Designing a minibinder against a DUF1090 domain-containing protein

The target is a DUF1090 domain-containing protein from Alphaproteobacteria, possibly one domain of a longer chain. Its binding site runs along helices rich in lysine and arginine, with aromatic and aliphatic side chains among them. The starting binder is a strongly acidic 93-residue miniprotein.

Target sequence: MKMLFQTASVAAFCSLALSSITHAQSADYIAKRLTQIDANIAKFEMKMDEAGCASAEAADLIAMCERLAGRISAHTARKASYEAGVPADYSNKKVKRLNRELTKLEQKIEMLKEKLAALDTDDAEYEEMRAKFERKIAYREAKAERIRENLSSIMAERPTAE

Starting binder: DEEEEDDLEDALFELEMEHPAVFSAAALGDVDKLRTPEARAVAAEYRELAEKLGIDPAEELEDWLPGDFDVREMVSSEVADIFLGEDDDLYLV

Folding the sequences together gives this model.
Amino acid sequence: MKMLFQTASVAAFCSLALSSITHAQSADYIAKRLTQIDANIAKFEMKMDEAGCASAEAADLIAMCERLAGRISAHTARKASYEAGVPADYSNKKVKRLNRELTKLEQKIEMLKEKLAALDTDDAEYEEMRAKFERKIAYREAKAERIRENLSSIMAERPTAE
Amino acid sequence: DEEEEDDLEDALFELEMEHPAVFSAAALGDVDKLRTPEARAVAAEYRELAEKLGIDPAEELEDWLPGDFDVREMVSSEVADIFLGEDDDLYLV
């Protein structure tokens, strides 16, 4: 199950049927963000109500309520920013950054594989060093695969422009 | 040196993969919302590793998150829904 792609991506994407293909990415992104922002404001408002923030007197409850109100305020300000104008295209920024990071990881993985292959099998520390390099490679391959999945997910959300 | 930096990165990646909820809380500045002292200690360890490596935890979290979102515009509950697939009870409000 790909739970990481759940409700936010699918629901927001479906609501963008009126957008042109050329502008769909920015409009699709904004619609997804506005839907998520509204949902989270509602969640925090509900949590404030359930906690009794309107009548809070205990110091730890007041502090929690102030944090909830701060999150609502931050979300409300971001919502107003989107409604006043579309921010810079975040899709292109994230794709560029992910590609840069993927390139760095792939280069590092190749360097580590070269070091692993160069280990002297007769060295007393060989087994320890081999395991160490294998772990370094495995960690970086895991992150690289996650980045590839993220890039694929972003591209799948974009309508193909013709 | 390069090997020491690689070892620090290994520890960082291990925490990210083994403790995604803690990683998320540390990256978003929500460490006080973790339920246990043990989780908060792991978050403190993560932030120390990131500082030594010169890594911005928010940017690191963004690399792991699917979809076309800017993590600086998100809160812990949004990250939990996307990254963990779990309800908000992993984080204190």

All complexes here are computed models, and every binding outcome is a prediction drawn from them, not a measurement. Each variant is built on and compared with the parent, the best design up to that point. Swapped residues always belong to the binder.

1. Trp64 to Glu is predicted to be strongly deleterious. In the parent, this helix 4 tryptophan lies against target Lys143 and Arg146 and hydrogen-bonds to Arg146 through a backbone contact. The variant cannot be placed reliably on the target. Glutamate matches the local charge, but it probably cannot replace a broad ring resting on those long side chains.

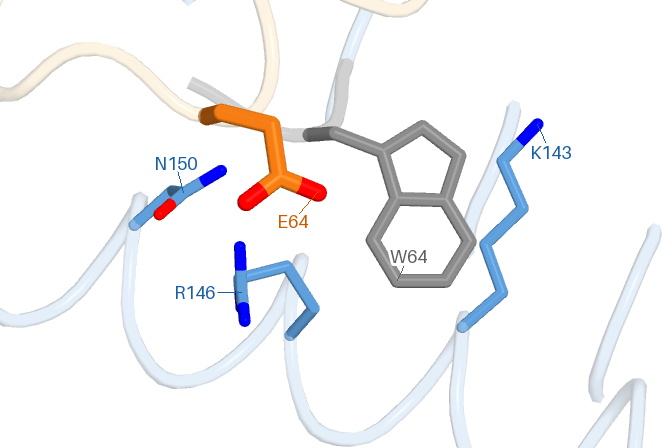
Trp64 to Glu on the parent's pose near target Lys143, Arg146 and Asn150, with the old side chain gray, the new one orange and target residues blue. These views use one predicted model apiece and draw its polar contacts as dashes; the text goes by what most predictions agree on, which may be fewer bonds.

2. With Asp7 to Leu, in helix 1, predicted binding is reduced. The aspartate forms salt bridges with target Lys132 and Lys136, whereas leucine finds no lasting partner. The binder shifts, and its Asp6 loses a backbone hydrogen bond to target Arg140. Charge pairing seems to help hold this helix in register.

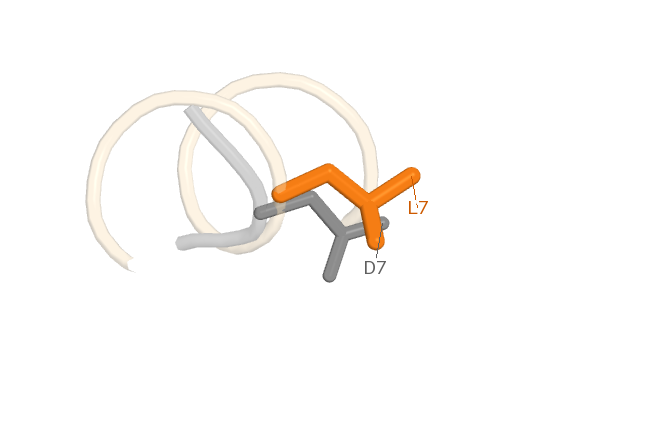
Asp7 to Leu, with no target residue near enough to draw.

3. The variant combining Glu3 to Asp, Asp10 to Ile, Pro66 to Leu and Glu78 to Trp ranks far worse. In the parent, Glu3 pairs with target Lys132, Asp10 with Lys136 and Arg140, and the loop residue Glu78 with Arg33, while Pro66 only grazes Lys94 and Asn150. No dependable complex emerges. Removing acids from a basic site is a plausible cause, though no single swap can be blamed.

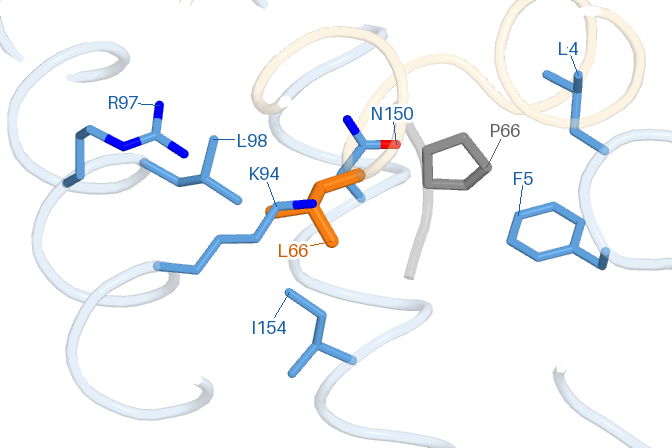
Pro66 to Leu on the parent's pose, near target Lys94, Arg97, Leu98 and Asn150.

4. Asp30 to Trp ranks worse than the parent. This loop aspartate only brushes target Arg71, and the tryptophan makes no persistent contact. The binder shifts: its Glu16 and Trp64 now reach target Tyr139, but its Glu2, Asp6 and Asp10 lose contacts with Lys108, Arg140 and Tyr139, respectively. The cost appears to be indirect.

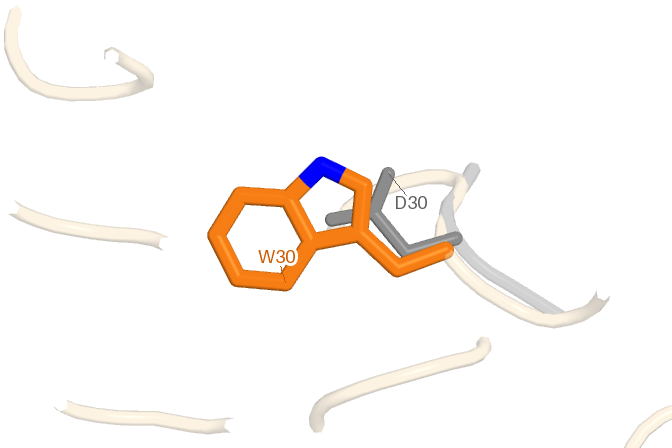
Asp30 to Trp, with no target residue within drawing range.

5. Together, Lys33 to Trp, Asp68 to Lys, Leu84 to Ile and Val93 to Trp sharply reduce predicted binding. In the parent, the loop residue Asp68 hydrogen-bonds to target Ser91, Val93 rests on target Leu68, Lys33 skims target Arg67, and Leu84 has no regular partner. The variant has no trustworthy placement. Reversing the charge at 68 beside a basic surface is a suspect, but so are the bulky new rings.

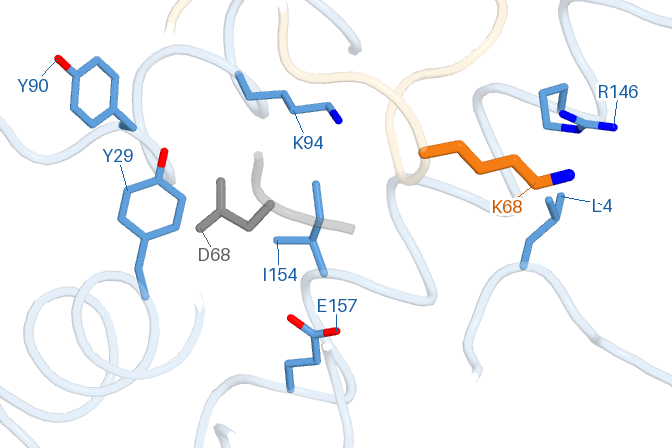
Asp68 to Lys on the parent's pose, near target Tyr29, Tyr90, Lys94 and Arg146.

6. Glu14 to Phe is predicted to be beneficial, and this variant becomes the parent. Both side chains lie against target Tyr139 from helix 1, but a phenyl ring probably offers the tyrosine a better nonpolar surface than glutamate does. The gain comes despite a shift that brings binder Asp68 near the like-charged target Glu157.

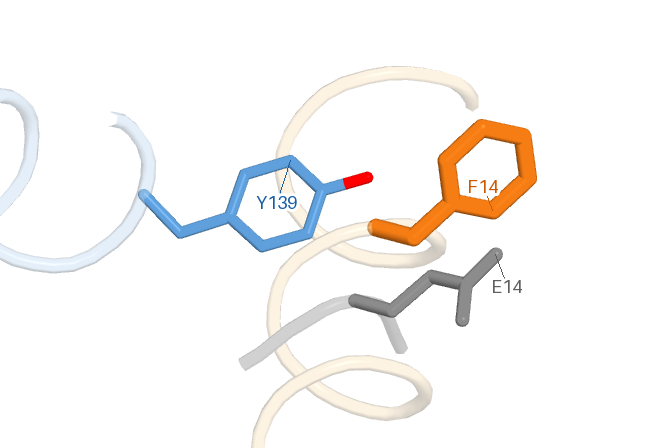
Glu14 to Phe beside target Tyr139.

7. Predicted binding is reduced by the combination of Asp10 to Gly, Phe14 to Ile, Met17 to Phe and Trp64 to Lys. The parent's residues 10, 14 and 17 all touch target Tyr139, and Trp64 covers Lys143 and Arg146. The variant binds elsewhere in the model, with Ile14 on the target's Phe13, Phe17 on target Arg78, and Gly10 and Lys64 unengaged. Changing so much of the original contact surface probably leaves too little to hold the old arrangement.

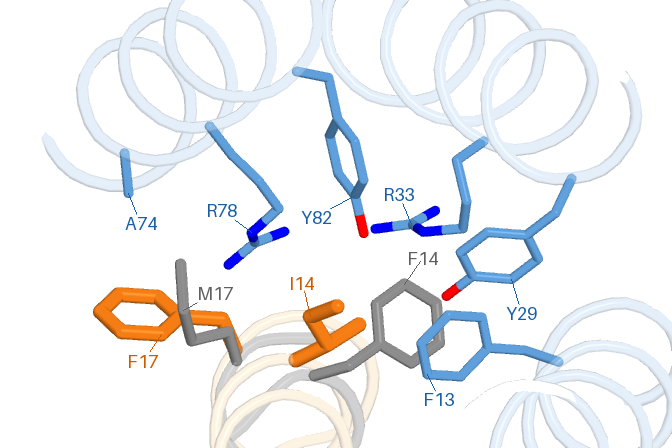
Met17 to Phe and Phe14 to Ile in the variant's pose, with target Phe13, Tyr29, Arg78 and Tyr82.

8. Asp6 to Glu, Asp10 to Asn, Phe14 to Trp and Phe69 to Ile are jointly predicted to be deleterious. Glu6 keeps the salt bridge to target Lys108 and adds Lys115 and Lys136, while Trp14 stays on Tyr139. However, the uncharged Asn10 gives up the salt bridges to Lys136 and Arg140, and Ile69, in a loop, loses a backbone hydrogen bond to Tyr90. These losses may outweigh the gains, but the swaps cannot be separated.

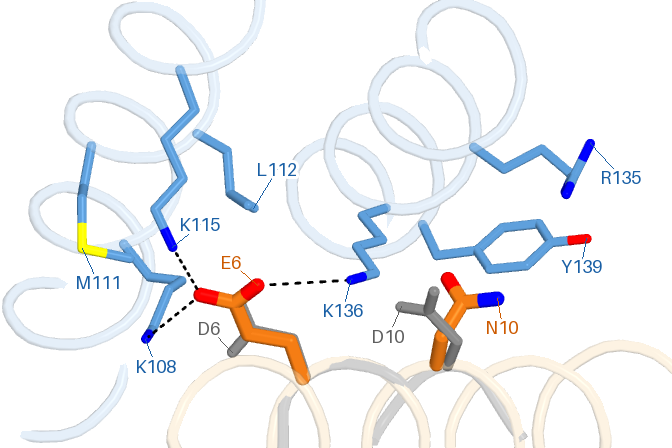
Asp6 to Glu and Asp10 to Asn, with target Lys108, Lys115, Lys136 and Tyr139.

9. A variant with Glu2 to Ala, Glu3 to Leu, Phe14 to Tyr and Met17 to Leu ranks far worse. The parent's glutamates pair with target Lys108 and Lys132, and its Phe14 and Met17 lie on Tyr139. The binder shifts, and none of the replacements holds a contact. Losing the acids may loosen helix 1, so this says little about tyrosine or leucine individually.

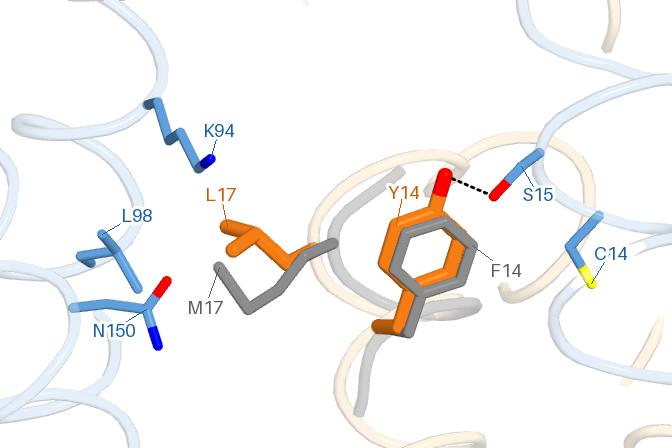
Met17 to Leu and Phe14 to Tyr in the variant's pose, with target Cys14, Ser15, Lys94 and Leu98.

10. Ser77 to Gly greatly reduces predicted binding. Neither residue touches the target consistently, yet the binder adopts another orientation. The contacts do not explain this, although glycine's flexibility could weaken helix 5, where it sits.

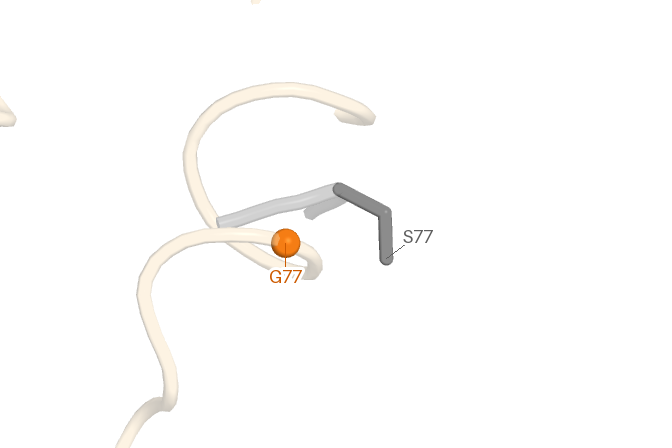
Ser77 to Gly, with no target residue close enough to show.

11. Ser76 to Asp, also in helix 5, is predicted to be highly deleterious. The serine has no stable target partner, and the variant yields no reliable complex, so the contacts offer no explanation.

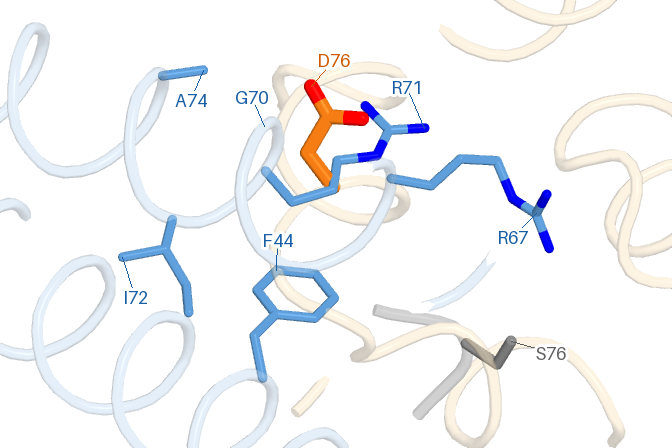
Ser76 to Asp on the parent's pose, near target Phe44, Arg67 and Arg71.

12. Phe13 to Val ranks far below the parent. From helix 1, the phenylalanine spans target Tyr139, Arg140 and Lys143, whereas valine reaches only Tyr139. A new contact between binder Met17 and target Ala142 does not compensate. The position appears to need a large side chain that covers both the tyrosine and the nonpolar stems of its basic neighbors.

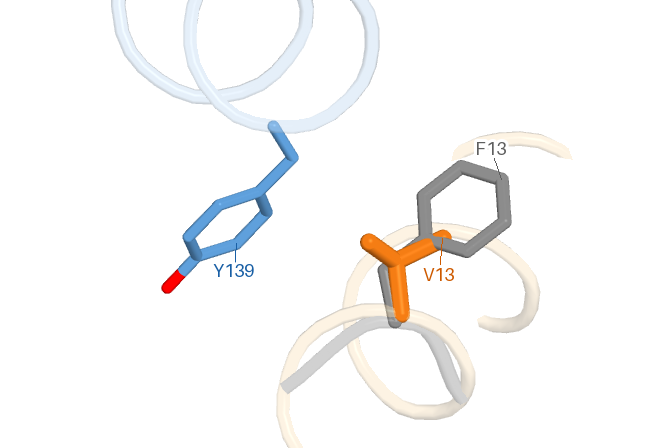
Phe13 to Val beside target Tyr139.

13. With Arg72 to Leu, predicted binding is much reduced. This helix 5 arginine makes no sustained target contact, and the variant cannot be positioned with confidence. No lost interaction accounts for the result.

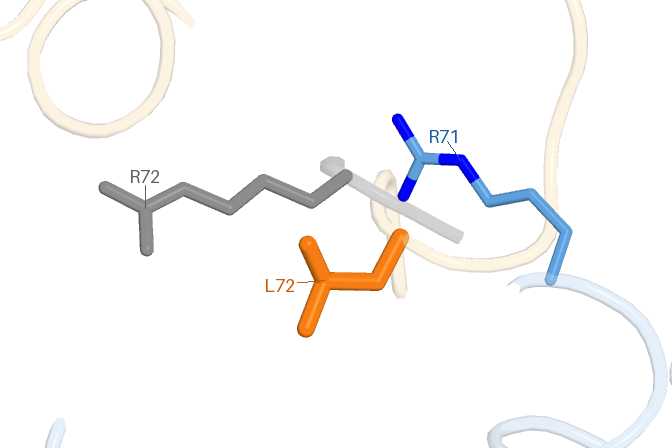
Arg72 to Leu on the parent's pose, near target Arg71.

14. Glu2 to Asp is predicted to be strongly deleterious. The glutamate, at the start of helix 1, pairs with target Lys108, and the variant gives no credible complex. Because the charge is conserved, shorter reach may be responsible, though the effect is surprisingly large for so small a swap.

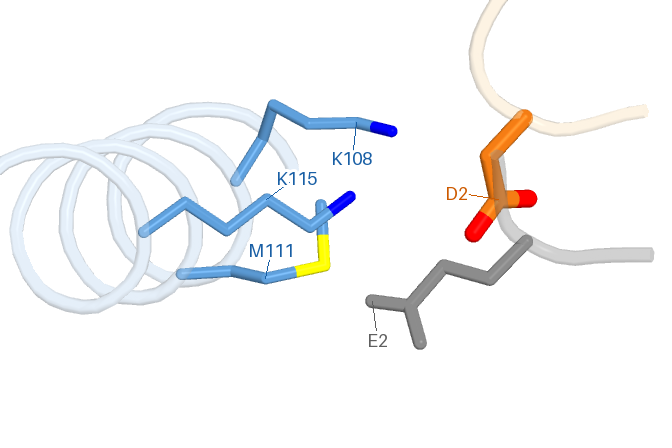
Glu2 to Asp near target Lys108, Met111 and Lys115.

15. With Asp63 to Leu, Phe69 to Leu, Arg72 to Gln and Ser76 to Asp, predicted binding is greatly improved, and all four are carried forward. In helix 4, Asp63 pairs with target Arg97 and Lys143 but sits close to the like-charged Glu101. Leucine removes that likely repulsion and nestles against Arg97, Leu98 and Glu101, while binder Glu62 takes over the salt bridge to Arg97. As the binder shifts, the backbone hydrogen bond at position 69 moves from target Tyr90 to Lys94. Helix 5 engages too: Gln72 leans on target Arg71, and Asp76 forms a salt bridge with Arg71, hydrogen-bonds to His75 and Lys43, and touches Phe44. No swap can take sole credit. Since Ser76 to Asp ranks far worse alone, its fit evidently depends on the accompanying swaps.

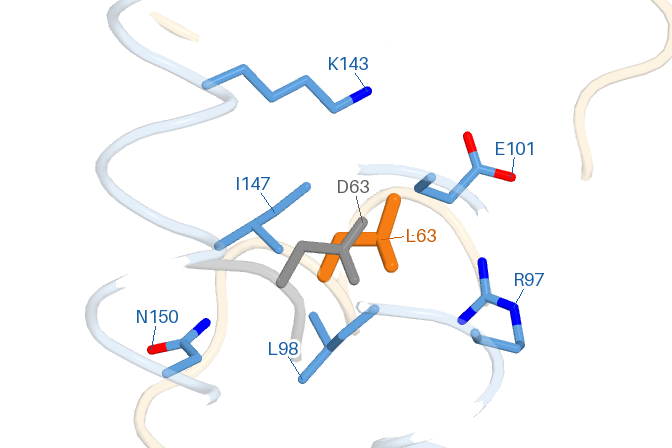
Asp63 to Leu among target Arg97, Leu98, Glu101, Lys143, Ile147 and Asn150.

The best design overall is variant 15, which ranks far better than the start and has a confidently predicted interface. It carries Glu14 to Phe, Asp63 to Leu, Phe69 to Leu, Arg72 to Gln and Ser76 to Asp.

Final binder: DEEEEDDLEDALFFLEMEHPAVFSAAALGDVDKLRTPEARAVAAEYRELAEKLGIDPAEELELWLPGDLDVQEMVDSEVADIFLGEDDDLYLV

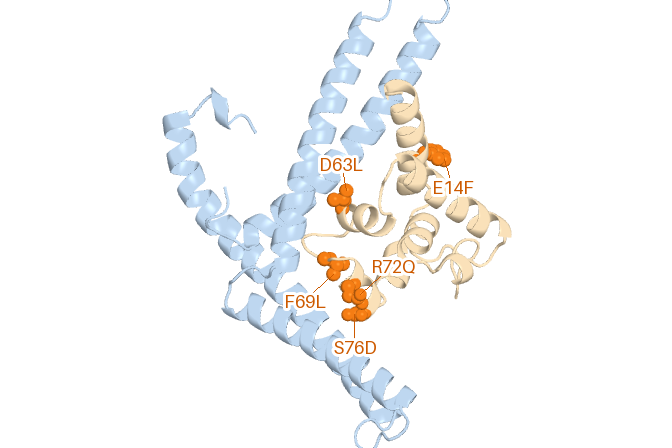
The whole final complex, with the target pale blue, the binder pale orange and side chains that differ from the start as orange spheres.

For this target, the predictions favor acids around a compact aromatic patch. On binder helix 1, Glu2, Glu3, Asp6, Asp7, Glu9 and Asp10 meet target Lys108, Lys132, Lys136 and Arg140, and even side-chain length seems to matter at position 2. Phe13 and Phe14, with Met17, cover target Tyr139, and Trp64 supplies a large ring for Lys143 and Arg146.

Further along, the predictions favor a set of swaps taken together: Leu63 by target Leu98 and Glu101, Leu69 in a loop with backbone hydrogen bonds to Lys94, and the polar Gln72 and acidic Asp76 at Arg71. They argue against stripping acids from helix 1, shrinking Phe13 or trading Trp64 for a charge. Positions with little or no target contact are not free to change either, as Trp at 30, Leu at 72 and Gly at 77 each reduce predicted binding on their own.